A surface crowded with lysine, arginine and glutamate poses an awkward chemical problem. These side chains are flexible and well hydrated, so a binder must compensate for the water it displaces and the motion it restricts. Here such a surface belonged to bacterial large ribosomal subunit protein uL18, and the binder was a nanobody. All structures and binding effects below were predicted by a model, and none is an experimental finding.

Target sequence: MKNKKLLKKELRKKRIRSKIQGSDKKPRLSVYRSSKHIYAQVINDSKSETLVSVNDREVKDEKKRSKMEIALESGKIIAQKAIKQKIHEVVFDRNGNKYHGRVKALAEGAREGGLKF

Starting nanobody: QVQLQESGGGLVQAGGSLRLSCATSTHLSSIQQMAWFRQAPGKEREFVAVLFILIGDTDYANSVKNRFTISRDNAKNTVYLQMNSLKPEDTAVYYCAAAKTSSGDYSPDEFDNWGQGTQVTVSS

Predicted structure:
Amino acid sequence: MKNKKLLKKELRKKRIRSKIQGSDKKPRLSVYRSSKHIYAQVINDSKSETLVSVNDREVKDEKKRSKMEIALESGKIIAQKAIKQKIHEVVFDRNGNKYHGRVKALAEGAREGGLKF
Amino acid sequence: QVQLQESGGGLVQAGGSLRLSCATSTHLSSIQQMAWFRQAPGKEREFVAVLFILIGDTDYANSVKNRFTISRDNAKNTVYLQMNSLKPEDTAVYYCAAAKTSSGDYSPDEFDNWGQGTQVTVSS
Repeated sequence: MKNKKLLKKELRKKRIRSKIQGSDKKPRLSVYRSSKHIYAQVINDSKSETLVSVNDREVKDEKKRSKMEIALESGKIIAQKAIKQKIHEVVFDRNGNKYHGRVKALAEGAREGGLKF
Repeated sequence: QVQLQESGGGLVQAGGSLRLSCATSTHLSSIQQMAWFRQAPGKEREFVAVLFILIGDTDYANSVKNRFTISRDNAKNTVYLQMNSLKPEDTAVYYCAAAKTSSGDYSPDEFDNWGQGTQVTVSS
């Protein structure tokens, strides 16, 4: 038992010390970045429910765009989706990434789109 | 600054249809929301329809749902209001408006740029 009981306690501690959490009133805007792609979700952590999301493939490819421009546009898109659902304020979660580059561009796009954080 | 020019207004009999156009001076992709408002004599401007440009979603005032459709043509930088089953109560000056920031509050104060309006008159 000792190892199993200790593991449960450690998992519980990790959950308590977990990342920024959102709520019904102020959902969490969570950003995931890979070398080639950027994704974002607006999450109600109280219900474990994704309210809206954006994939960078949703950015229409009418002309060549840099990864930074795609991130900016992705931010504007998820902001519009959120605001259509009457979500105006969020808590930003960069998932350990620096607030820089594409993560920053997505956040700036979301602010331009009308989200407050 | 975005410039907006409405056209397509006129006189129509009740039950008829009109399509309004709003040409913009810039690509629609630089605009977050386009909307139509209307103002009857002696009344304040009231919301009619909105288009969320990037996601393509729309919303409508209850009084025009299922009769009016907002749409766009990106190649022409133009937004439309198709008005069907028109009623005398739809008589108003119709304005298009643009916002650079999205809002779920469709009040006139949330829109940055306005056209000069086009008169729609629906006779009984």

Numbering runs sequentially along each chain, without an antibody scheme. All mutations were in the nanobody, and each mutant was compared with the parent, the best design up to that point. The starting parent had no reliable pose, so its contacts were unknown.

The first mutant combined F52V and T58Q in CDR2 with S103A in CDR3. It ranked lower. It also lacked a dependable pose, leaving no contacts to explain the result.

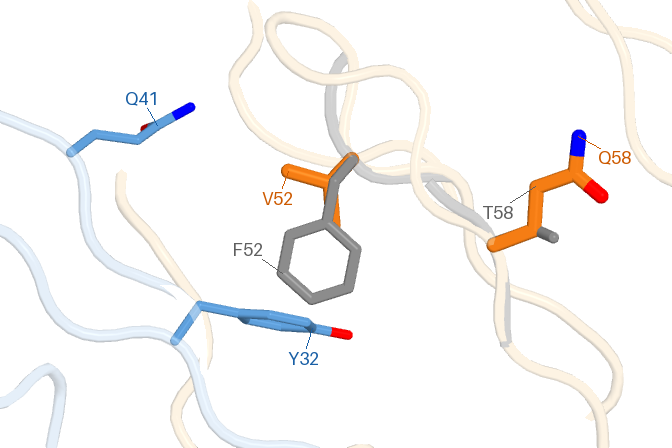
F52V and T58Q near target Y32 and Q41 in superimposed models, with old side chains gray, new ones orange and target residues blue. Each close-up shows one of several predicted models, with close polar atoms joined by dashes; the text counts only contacts that most of the models share.

D57N and D59V removed negative charges from CDR2, while T101G removed a CDR3 side chain. The set was predicted to be deleterious, and the binding position remained uncertain.

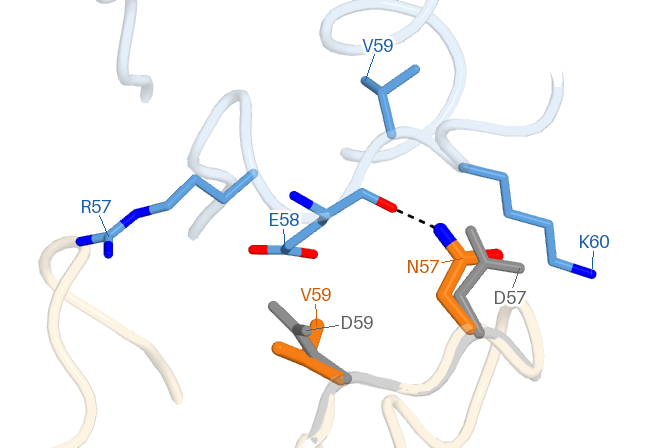
D57N and D59V in superimposed models, with target R57, E58, V59 and K60.

F52L and D59Y traded an aromatic ring between CDR2 positions, alongside S103T in CDR3. This mutant ranked below the parent and could not be placed reliably either.

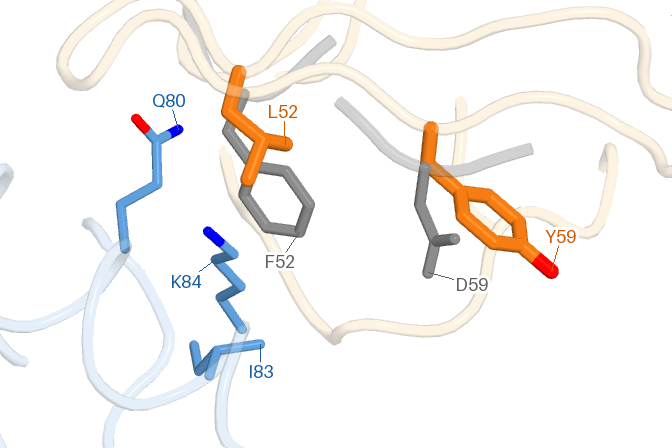
F52L and D59Y with target Q80, I83 and K84.

Q32E made CDR1 more acidic, I55V shortened a CDR2 side chain, and G104L added bulk to CDR3. Together they were predicted to impair binding. No trustworthy interface emerged.

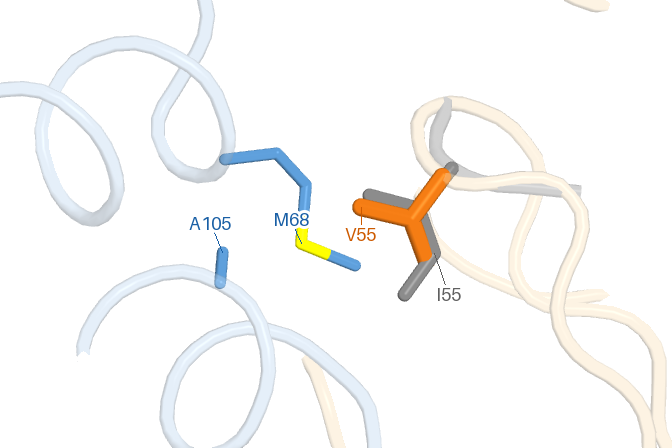
I55V in superimposed models, with target M68 and A105.

S102Y and S103I replaced adjacent CDR3 serines with larger, more hydrophobic residues. The pair was predicted to be harmful, and the extra nonpolar surface produced no settled pose.

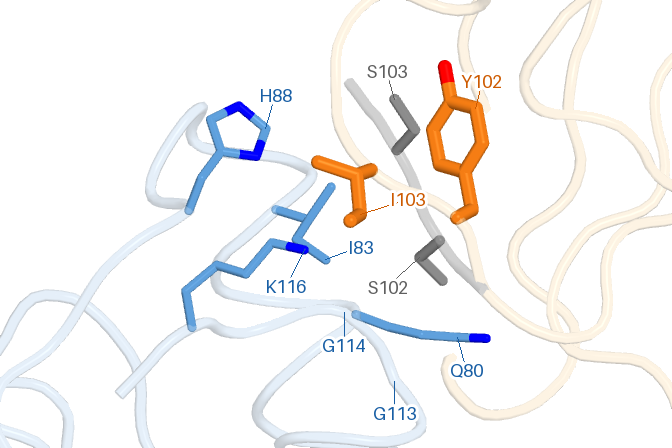
S102Y and S103I with target Q80, I83, H88, G113, G114 and K116.

F52Q and I55V in CDR2 came with Y106R in CDR3, exchanging aromatic residues for polar ones. The mutant ranked lower, again without a credible pose to show why.

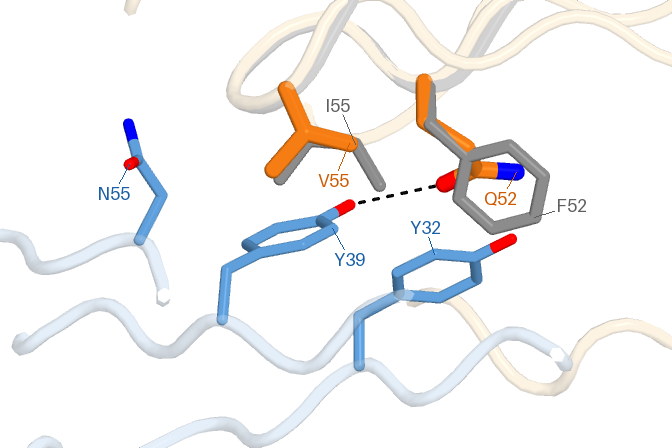
I55V and F52Q in superimposed models, with target Y32, Y39 and N55.

F52M put a flexible chain in CDR2, while K100E reversed a CDR3 charge and T101V removed the neighboring hydroxyl. The combination was predicted to be deleterious. Its placement stayed unresolved.

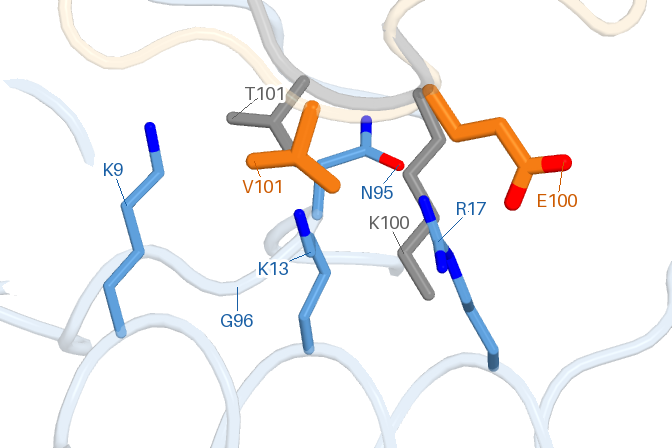
T101V and K100E in superimposed models, with target K9, K13, R17, N95 and G96.

S29R added a long cation to CDR1, and G104S gave a CDR3 glycine a small polar side chain. This mutant ranked far higher and became the parent. A defined pose appeared, with R29 forming a salt bridge to target E73 despite the like charge of target R65 nearby. S104 nestled against target I83 and K86 and hydrogen-bonded to H88. These separate anchors plausibly fixed the orientation, although neither mutation was tested alone.

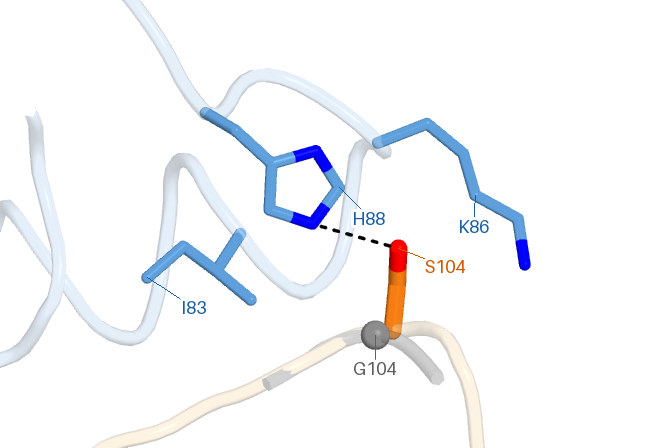
G104S with target I83, K86 and H88.

Next came F52P and S102L. F52 had rested against target Q80 and K84, while S102 had touched I83 and made a backbone-to-backbone hydrogen bond with G113. The pair was predicted to impair binding severely. The defined pose vanished, perhaps because proline could not replace the ring's packing, or because leucine crowded a close backbone approach.

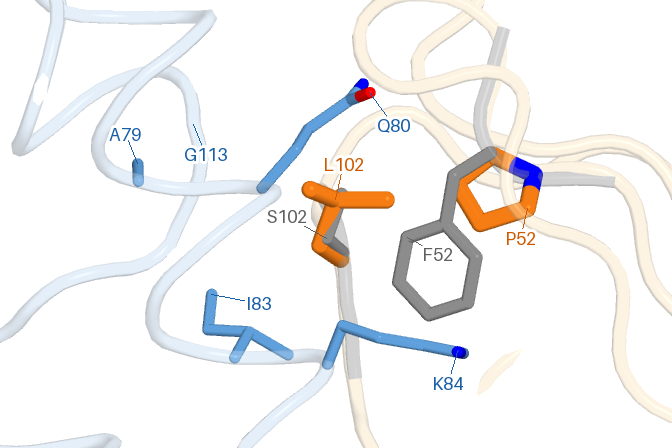
S102L and F52P in superimposed models, with target A79, Q80, I83, K84 and G113.

R29N, F52Q and T58F altered the residues that paired with target E73, lay against Q80 and K84, and grazed K84, respectively. The mutant ranked much lower and had no reliable pose. Giving up the salt bridge and the ring at 52 together was a likely cause, though added bulk at 58 may have contributed.

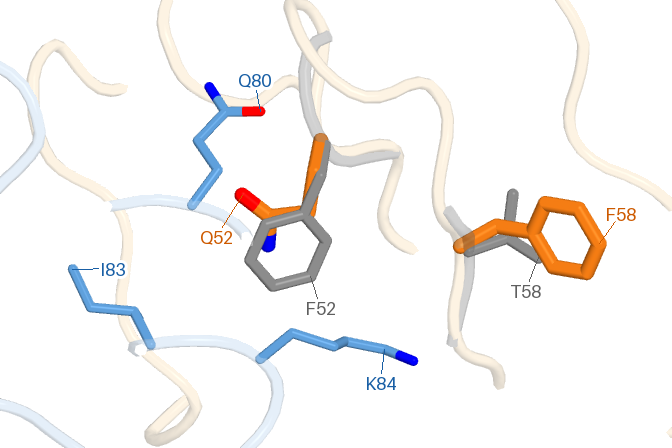
F52Q and T58F in superimposed models, with target Q80, I83 and K84.

F52Y added a hydroxyl to the ring lying on target Q80 and K84, and S102A removed one from the residue beside I83 and G113. These mutations were predicted to be beneficial and were carried forward. Both positions kept their partners, including the backbone bond to G113, so the contacts did not explain the gain. Tyrosine may have suited its polar surroundings, and alanine its hydrophobic neighbor.

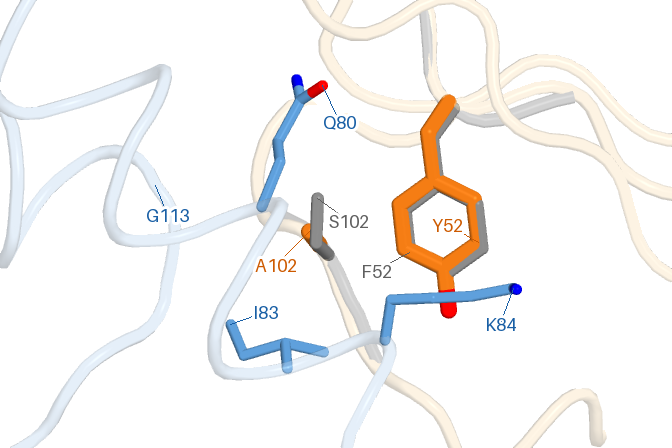
S102A and F52Y with target Q80, I83, K84 and G113.

Y52A cut back the side chain covering target Q80 and K84, while D59W put a large ring in place of an aspartate that touched K84. The exchange was predicted to be very harmful. The pose became uncertain, suggesting that a ring at 59 could not substitute for one at 52, or that the aspartate itself mattered.

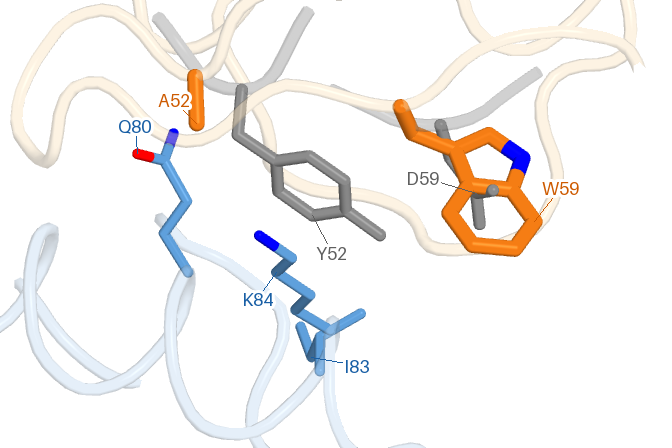
Y52A and D59W with target Q80, I83 and K84.

Another mutant joined I55V, D59Y and S104V. I55 had packed against target I77, Q80 and K81, and D59 against K84. In this parent, S104 had touched I83 and K86 and hydrogen-bonded to H88 and the I83 backbone. The mutant ranked far lower, and no dependable pose survived. Valine lacks serine's hydroxyl and offers less surface than isoleucine, so several losses may have compounded.

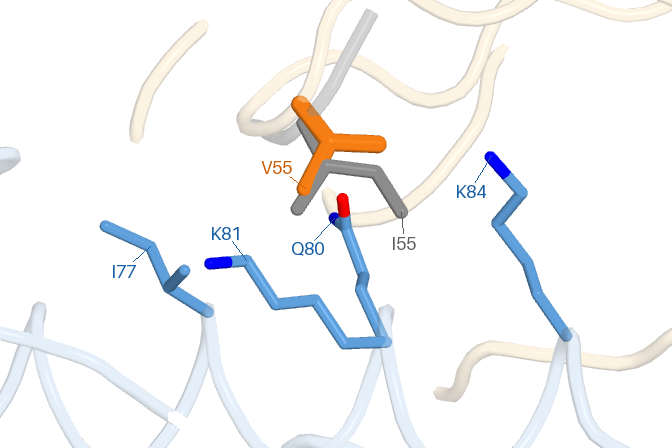
I55V with target I77, Q80, K81 and K84.

L54S shortened a CDR2 leucine that lay across target E73, K76, I77 and Q80, while S104A removed the hydroxyl beside H88. The pair was predicted to be strongly deleterious. S54 hydrogen-bonded to E73 and retained its other neighbors, but R29 lost its salt bridge to E73, and A104 touched only K86. Elsewhere, binder Q32 reached target G113, while binder D57 formed a salt bridge and T58 a backbone hydrogen bond with target K84. These gains apparently could not offset the weakened anchors and smaller nonpolar surface.

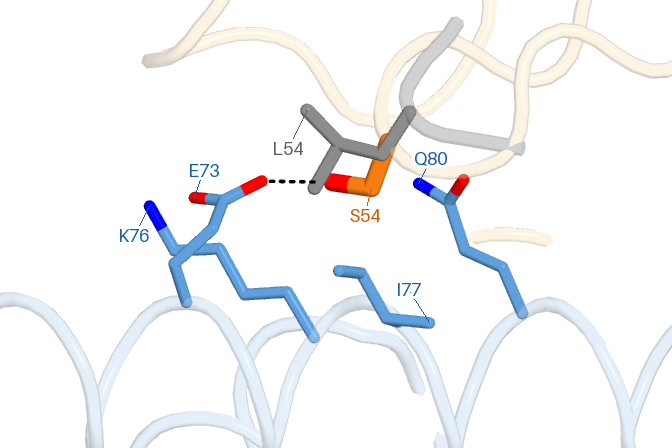
L54S with target E73, K76, I77 and Q80.

Q32N, T101R and D109S were then combined. Q32 had hydrogen-bonded to target Q80, T101 had only brushed E112, G113 and G114, and D109 in CDR3 had no persistent partner. Predicted to improve binding, this mutant became the parent. N32 kept the bonds to Q80 and added one to the E112 backbone, R101 settled against G114, and S109 still made no lasting contact. The shorter amide may have fitted the end of the target helix better, but no mutation could be credited individually.

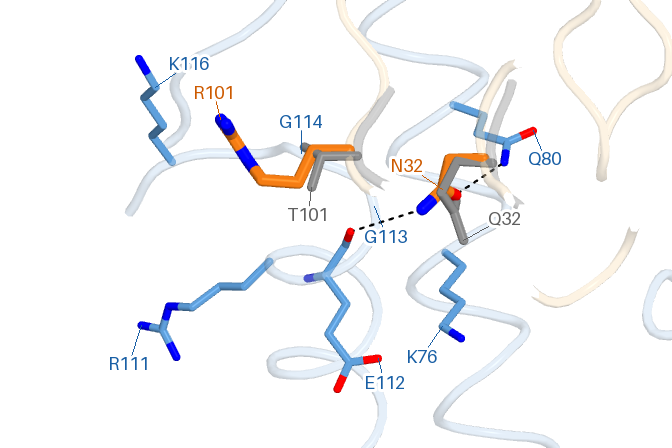
Q32N and T101R with target K76, Q80, R111, E112, G113, G114 and K116.

A102G removed the methyl group against target I83, and S104K lengthened the residue that touched I83 and K86 and bonded to H88. This mutant ranked well below the parent, by a large margin. G102 kept only its backbone bond to G113, and K104 only a backbone bond to H88. Binder N32 lost its side-chain bond to Q80 and its bond to E112, instead leaning on Q80 and bonding to the G113 backbone. Binder R101 left G114, while D57 met K84. Lost packing on I83, and possibly repulsion between K104 and target K86, seemed to have shifted the interface.

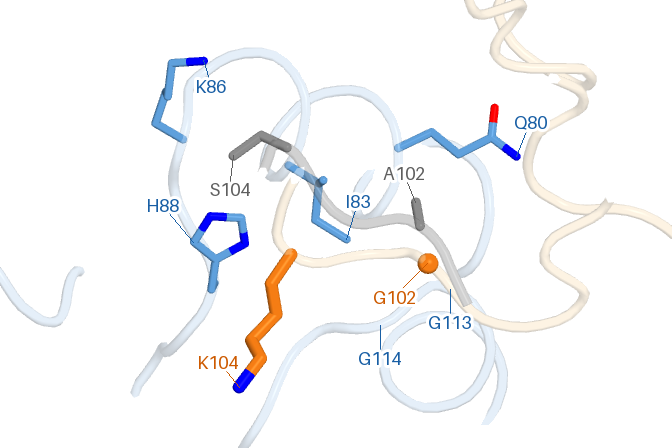
A102G and S104K with target Q80, I83, K86, H88, G113 and G114.

The best design overall carried S29R, Q32N, F52Y, T101R, S102A, G104S and D109S. It ranked far higher than the start and had a confidently predicted interface.

Final nanobody: QVQLQESGGGLVQAGGSLRLSCATSTHLRSINQMAWFRQAPGKEREFVAVLYILIGDTDYANSVKNRFTISRDNAKNTVYLQMNSLKPEDTAVYYCAAAKRASSDYSPSEFDNWGQGTQVTVSS

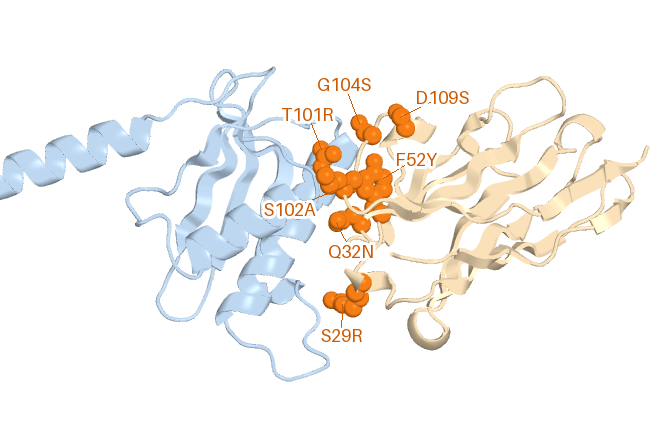
The final complex, with the target pale blue, the binder pale orange and side chains that differ from the start as orange spheres.

For this target, the predictions favor a binder that covers the helix from E73 to K84 and reaches the adjoining loops at H88 and G114. In CDR1, they favor arginine at 29 to pair with target E73, and a short amide at 32 to bond with Q80 and the E112 backbone. In CDR2, they favor an aromatic ring at 52, preferably tyrosine, over target Q80 and K84. Leucine at 54 and isoleucine at 55 supply nonpolar packing around target I77 while their backbones bond to Q80. In CDR3, the favored arrangement is arginine at 101 against target G114, alanine at 102 beside I83 with its backbone bonded to G113, and serine at 104 presenting a hydroxyl to H88.

The predictions disfavor removing the ring at 52, shrinking 54 or 55, placing aromatics at 58 or 59, putting bulk or glycine at 102, and replacing the serine at 104. Because every mutant changed several positions, these preferences remain inferences from combinations.